The target is a DUF3240 domain-containing protein from Gammaproteobacteria.

Target sequence: MNENPLVQLTLAYPRPAERQLLADLLEIDPDLAGFTTLHAEGHGHGFARASVQEQVSGRAERALLLAVLPEDSARRLVEGLRMRLPSPEIAYWMSPIIEFGRIVE

Starting minibinder sequence: MSLREELESSRREFRAAADEFRRSIERDGRLSEEQLRRADRYRDQAYELRERALAAGGELAALWKEVFKAMMEIIDVLVRNR

This is the structural model for those sequences.
Amino acid sequence: MNENPLVQLTLAYPRPAERQLLADLLEIDPDLAGFTTLHAEGHGHGFARASVQEQVSGRAERALLLAVLPEDSARRLVEGLRMRLPSPEIAYWMSPIIEFGRIVE
Amino acid sequence: MSLREELESSRREFRAAADEFRRSIERDGRLSEEQLRRADRYRDQAYELRERALAAGGELAALWKEVFKAMMEIIDVLVRNR
């Protein structure tokens, strides 16, 4: 029996890519239920992959998308994104979830 | 071969491969190394066609979405039977 535990999928990406990223995620998994986005600002001159515009400004607008879902679903989303939105500026990681629940059911 | 013909051919090929792979899982519990290498080639094929189809737009971009769906059937098998 294949194990399919919950994971937290985190996607890190340039802020301008967010609209297309969200559209692609929903095309890959129309039943994607809940996720949270966080806006962030990248600082410094050490980012190897910063765009020309970001290099000129010295600032990079970043975002994170967080979702808790079964591991197979997270892997499916990543593979779909590789095909729909192939970008070296988008990174992902998965973290194991010890427990997930709602405070009130 | 025209872009349309490449897209239609890829859609058929990917759906046939998904069916083949499902049968291999049912029969053998696994995919062969050759099937896994083929899946990698199909992924690259879909990616290459994406650029051309989206640049063409219209019906060809819509057809690439069908190719993408067929490739996702293969990916479903790969992910669920890791």

Every structure and outcome here is a computer prediction, and none comes from a binding experiment.

## Design 1: M71→I

Problem: With the starting binder as the reference, its M71, in helix 3, rests against target M83. What does M71→I do?

Solution: The change is predicted to be very harmful, so the reference stays. No reliable binding pose emerges. Isoleucine branches next to the backbone, and may not fit where flexible methionine does.

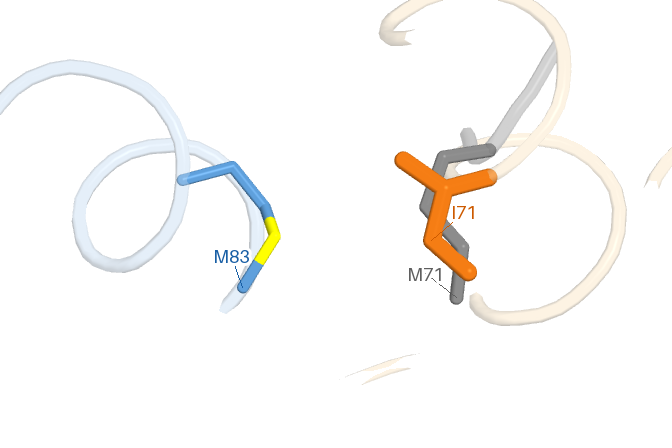
M71→I near target M83, with the old side chain gray, the new one orange and the target blue. Only one of the repeated predictions is pictured each time, with dashes for its possible hydrogen bonds; the description keeps to bonds found in a majority of the models.

## Design 2: Y47→V

Problem: Binder Y47, in helix 2, lies against the target's loop residue P86. How does Y47→V fare?

Solution: It is predicted to be helpful and becomes the reference. V47 touches target M83 instead, and binder R43 gains contact with M83 too, although binder R50 loses its hydrogen bond to that residue's backbone. A smaller side chain may let helix 2 settle around the methionine.

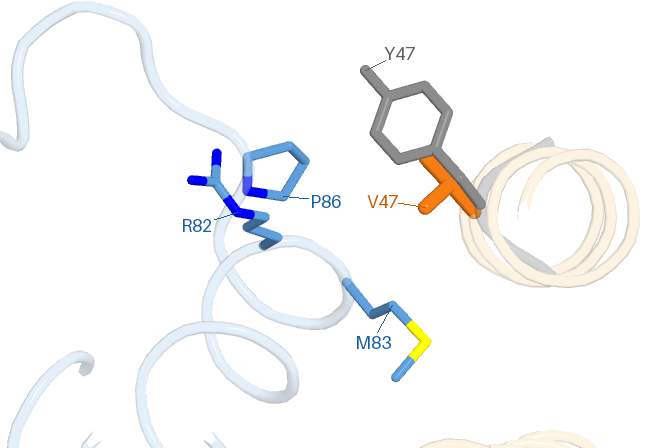
Y47→V with target R82, M83 and P86.

## Design 3: V77→I

Problem: Binder V77, in helix 3, has no lasting contact with the target. Does V77→I matter?

Solution: The swap is predicted to be harmless, with no clear gain, and is not kept. I77 also stays off the target, which probably explains the indifference, though binder I75 picks up target M83.

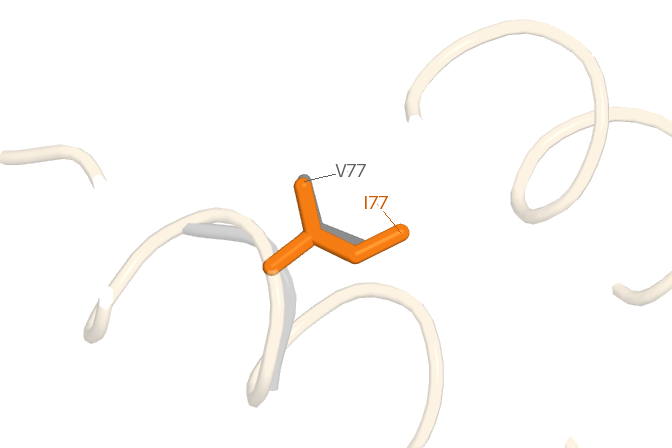
V77→I, with no target residue near enough to draw.

## Design 4: R50→K + R82→Y

Problem: Binder R50 leans on target R84 and hydrogen-bonds to its backbone. The binder's terminal R82 forms salt bridges with target E71 and D72 and sits against the like-charged R75. What follows from R50→K + R82→Y?

Solution: The pair is predicted to be harmful and is dropped. K50 preserves both interactions, but Y82 only grazes target N2, and binder R43 loses its salt bridge to target E79. Lost charge pairing is a plausible cause, though neither change is tested alone.

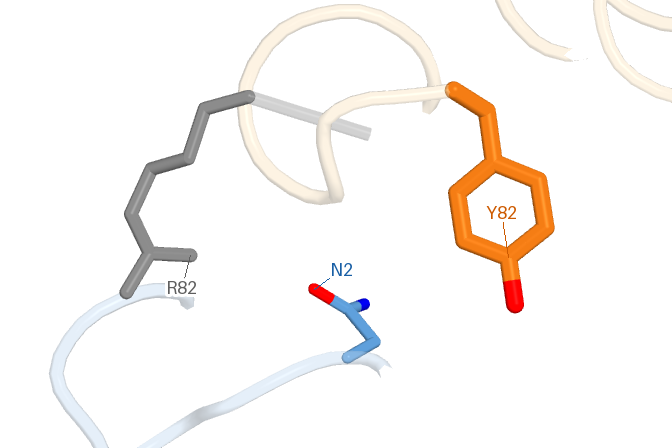
R82→Y near target N2, with the old binder overlaid on the new pose.

## Design 5: R43→H

Problem: Binder R43, in helix 2, pairs with target E79 and touches M83. What happens with R43→H?

Solution: This is predicted to be harmful, leaving the reference unchanged. H43 contacts target R82 and M83, but exchanges the salt bridge for a hydrogen bond to E79's backbone. Short, mostly neutral histidine probably cannot replace arginine's combination of reach and charge.

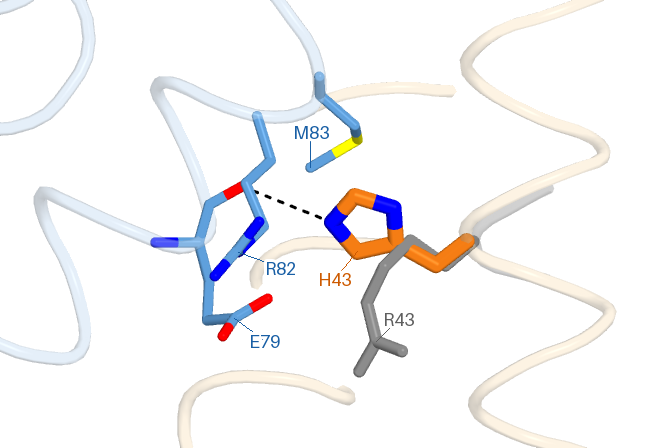
R43→H with target E79, R82 and M83.

## Design 6: R43→K + F68→W

Problem: Binder R43 meets target E79 and M83, while binder F68, in helix 3, nestles among target I28, G80, M83 and R84. How does R43→K + F68→W compare?

Solution: Together they are predicted to be harmful, and neither is kept. K43 holds the salt bridge but leaves M83, and W68 loses G80. Binder K65 gains a salt bridge to target E27 while nearing the positive R84. Either change could be responsible, perhaps by loosening the fit around M83.

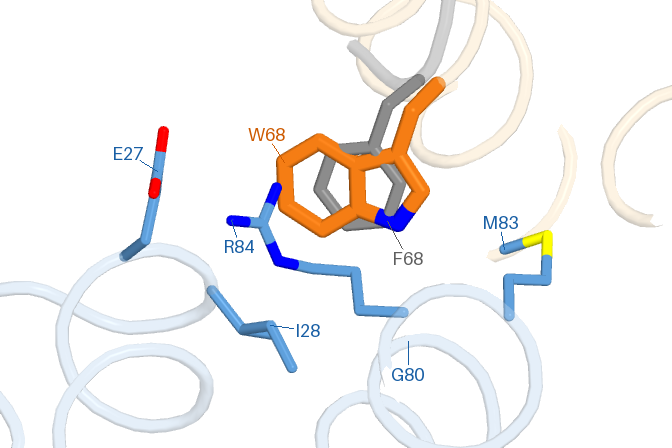
F68→W with target E27, I28, G80, M83 and R84.

## Design 7: M71→I with V47

Problem: Binder M71 still touches target M83 in a reference that now carries V47. What does M71→I do here?

Solution: Again it is predicted to be very harmful, and the reference stands. This time I71 does contact M83, so the contacts do not explain the loss. Side-chain shape may be what counts.

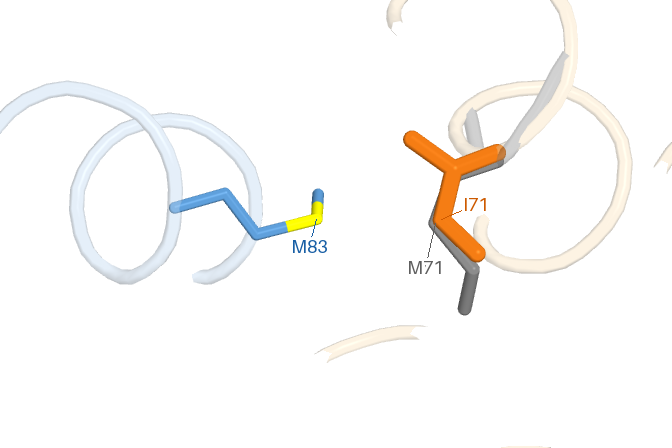
M71→I beside target M83.

## Design 8: V79→I

Problem: Binder V79, late in helix 3, sits against target D72 and R75. What is the effect of V79→I?

Solution: Predicted to be helpful, it joins V47 in the new reference. I79 keeps both contacts and adds target R76. Binder I75 gains target M83, while binder R82 stops packing against target E71. The extra carbon probably covers more of the arginines' nonpolar stems.

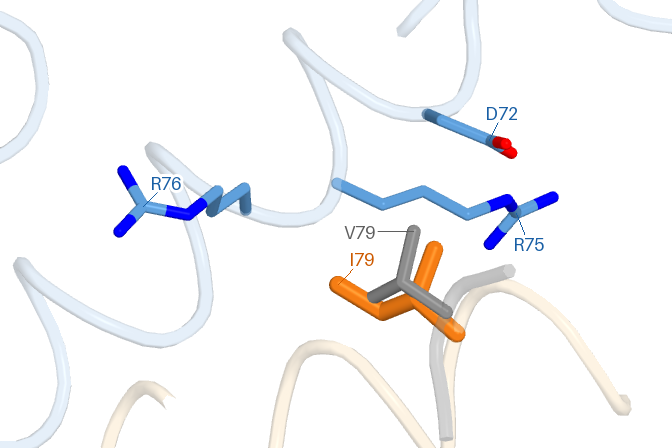
V79→I with target D72, R75 and R76.

## Design 9: F14→I + R50→A

Problem: Binder F14, in helix 1, makes no steady target contact, whereas binder R50 holds target R84 through packing and a backbone hydrogen bond. How does F14→I + R50→A fare?

Solution: The combination is predicted to be harmful and is set aside. Neither new residue engages the target, and binder F68 loses target I28. Losing the hold on R84 is the likelier cause, but the changes are not separated.

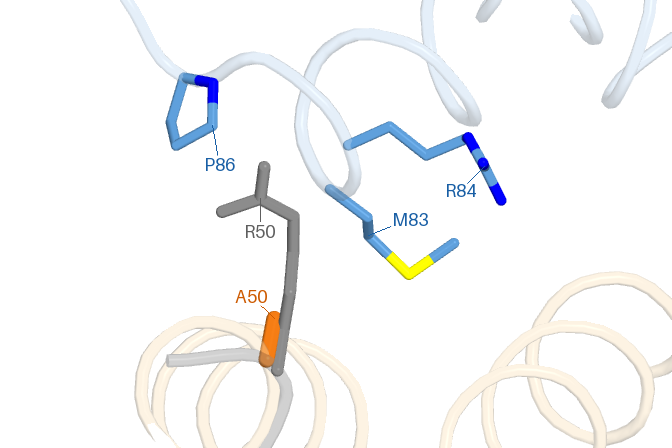
R50→A with target M83, R84 and P86.

## Design 10: M71→F

Problem: Binder M71 lies against target M83. What does M71→F bring?

Solution: The ring is predicted to be very harmful, so methionine stays. F71 touches M83, but binder R43 and M72 no longer do, and R43's salt bridge to target E79 disappears. Like isoleucine, phenylalanine may be too inflexible for this spot.

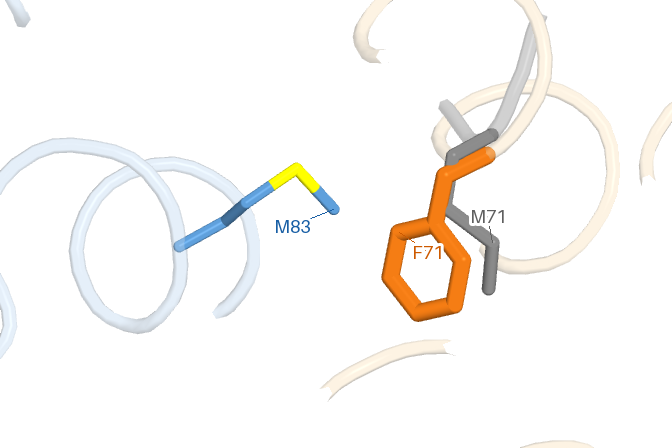
M71→F beside target M83.

## Design 11: R50→S

Problem: Binder R50 contacts both target R84 and its backbone. What happens with R50→S alone?

Solution: Serine is predicted to be very harmful and is not adopted. It hydrogen-bonds to target M83's backbone and abandons R84. Contact with M83 shifts from binder R43 and V47 to A46 and W64, suggesting that the short side chain lets the interface slip.

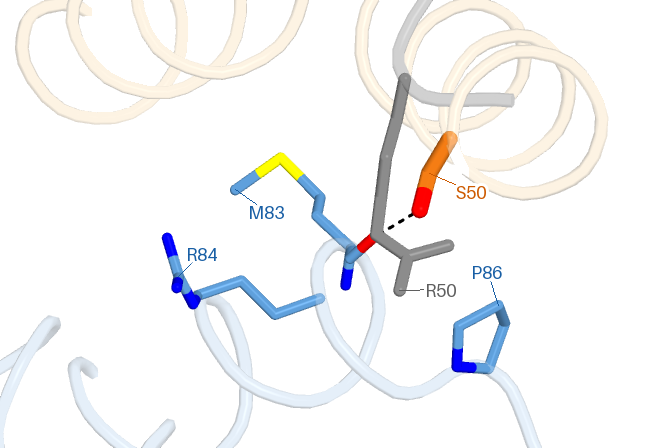
R50→S with target M83, R84 and P86.

## Design 12: R50→N

Problem: Starting from the same hold of binder R50 on target R84, how does R50→N do?

Solution: It is predicted to be harmful, and arginine remains. N50 hydrogen-bonds to the backbones of target M83 and R84, yet neither it nor binder W64 packs against R84. Binder M72 and I75 also lose M83. Hydrogen bonds alone seem unable to replace arginine's long stem.

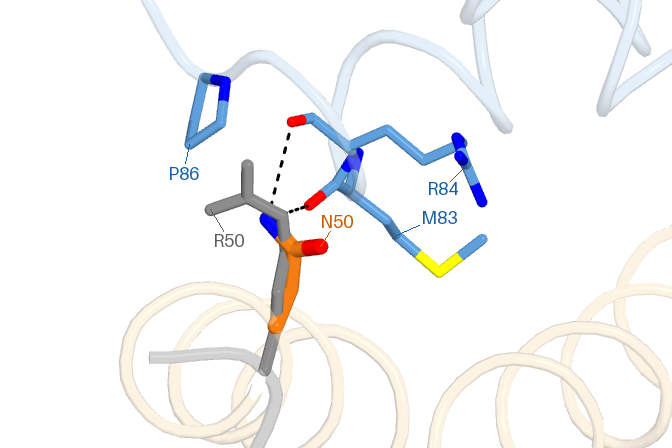
R50→N with target M83, R84 and P86.

## Design 13: F14→I + A46→V

Problem: Binder F14 is off the interface, and binder A46, in helix 2, just brushes target M83. What comes of F14→I + A46→V?

Solution: The pair is predicted to be helpful, and both enter the reference. V46 packs against M83, and binder V47 and R50 reach target P86, although binder F68 loses target I28. I14 remains off the target. Fuller coverage of M83 is a reasonable explanation, but an indirect contribution from I14 cannot be excluded.

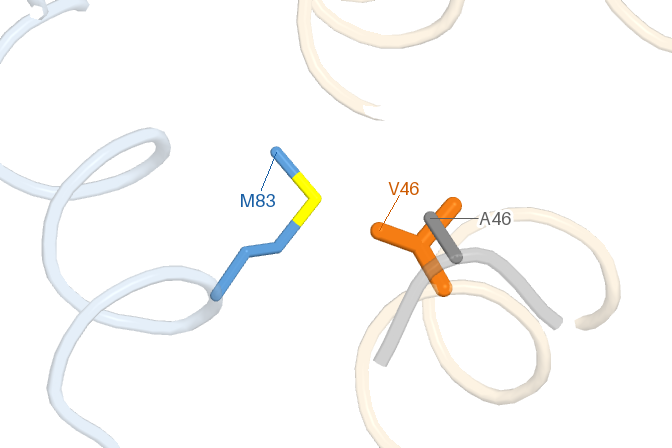
A46→V beside target M83.

## Design 14: R50→L + I75→F

Problem: Binder R50 now touches target R84 and P86 and retains its backbone hydrogen bond. Binder I75, in helix 3, lies on target E79 and M83. How does R50→L + I75→F compare?

Solution: These changes are predicted to be very harmful and are discarded. No dependable pose is found. Leucine's side chain cannot hydrogen-bond and phenylalanine may crowd M83, but their effects cannot be told apart.

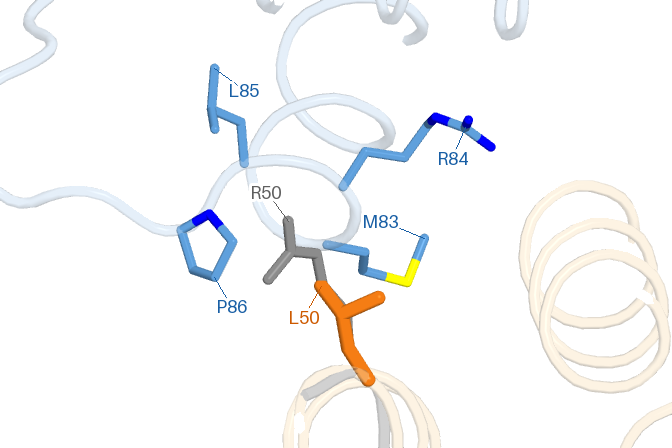
R50→L with target M83, R84, L85 and P86, the variant overlaid on the earlier design's pose.

## Design 15: F68→M

Problem: Binder F68 covers target G80, M83 and R84. What does F68→M do?

Solution: Methionine is predicted to be harmful here, so the reference holds. M68 touches the same residues, leaving no explanation in the contacts. Phenylalanine's flat ring may simply fit better over glycine, which has no side chain.

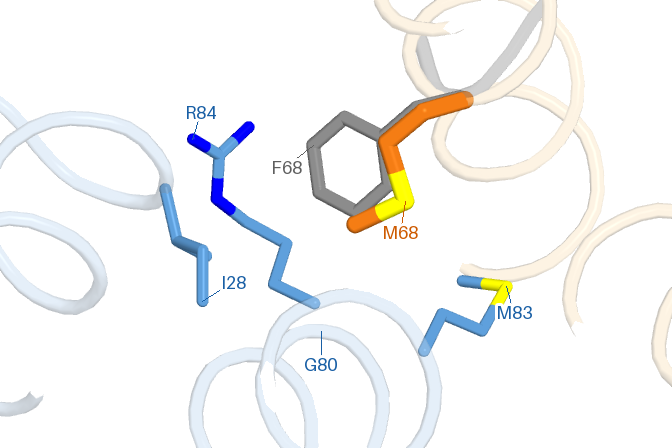
F68→M with target I28, G80, M83 and R84.

## Design 16: M72→A

Problem: Binder M72, in helix 3, spans target R76, G80 and M83. What is the result of M72→A?

Solution: The change is predicted to be very harmful and is not kept. A72 makes no steady target contact, binder D76 stops packing against target R76, and binder R80 approaches that like charge. Alanine probably leaves a gap in the interface.

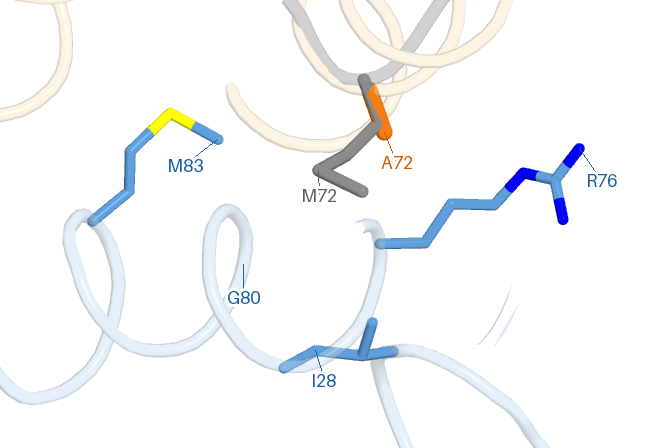
M72→A with target I28, R76, G80 and M83.

## What this target wants

The best binder is design 13, carrying F14→I + A46→V + Y47→V + V79→I. It is predicted to be far better than the start, with a confidently modelled interface.

Final sequence: MSLREELESSRREIRAAADEFRRSIERDGRLSEEQLRRADRYRDQVVELRERALAAGGELAALWKEVFKAMMEIIDVLIRNR

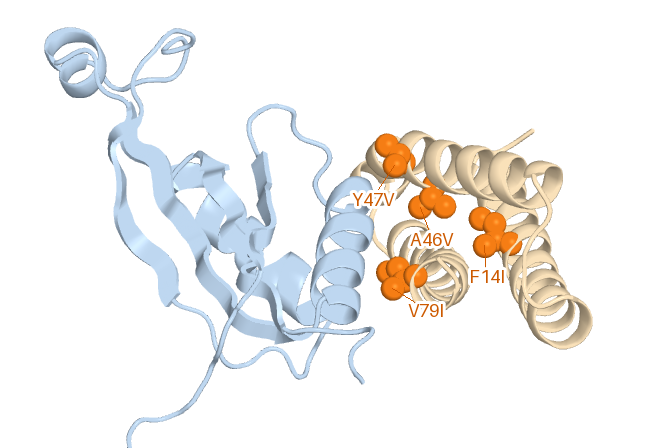
The final complex, with the target pale blue, the binder pale orange and the changed side chains as orange spheres.

The predictions favor a close-fitting, mostly nonpolar pocket around target M83. Binder helix 2 contributes R43 and compact valines at 46 and 47. Helix 3 contributes a phenylalanine ring at 68, flexible methionines at 71 and 72, and isoleucine at 75.

At one edge, they favor arginine at binder position 50, which reaches target R84 and P86 and bonds to the backbone, with binder W64 also against R84. At the other, binder I79 covers target D72, R75 and R76, binder D76 pairs with R76, and binder R82 pairs with target E71 and D72. Arginine is also preferred at binder position 43, although its salt bridge is absent from the final model.

The predictions argue against isoleucine or phenylalanine at binder position 71, shorter side chains at 43, 50 and 72, and methionine at 68. Around target M83, the shape of a side chain appears to matter as much as its being hydrophobic.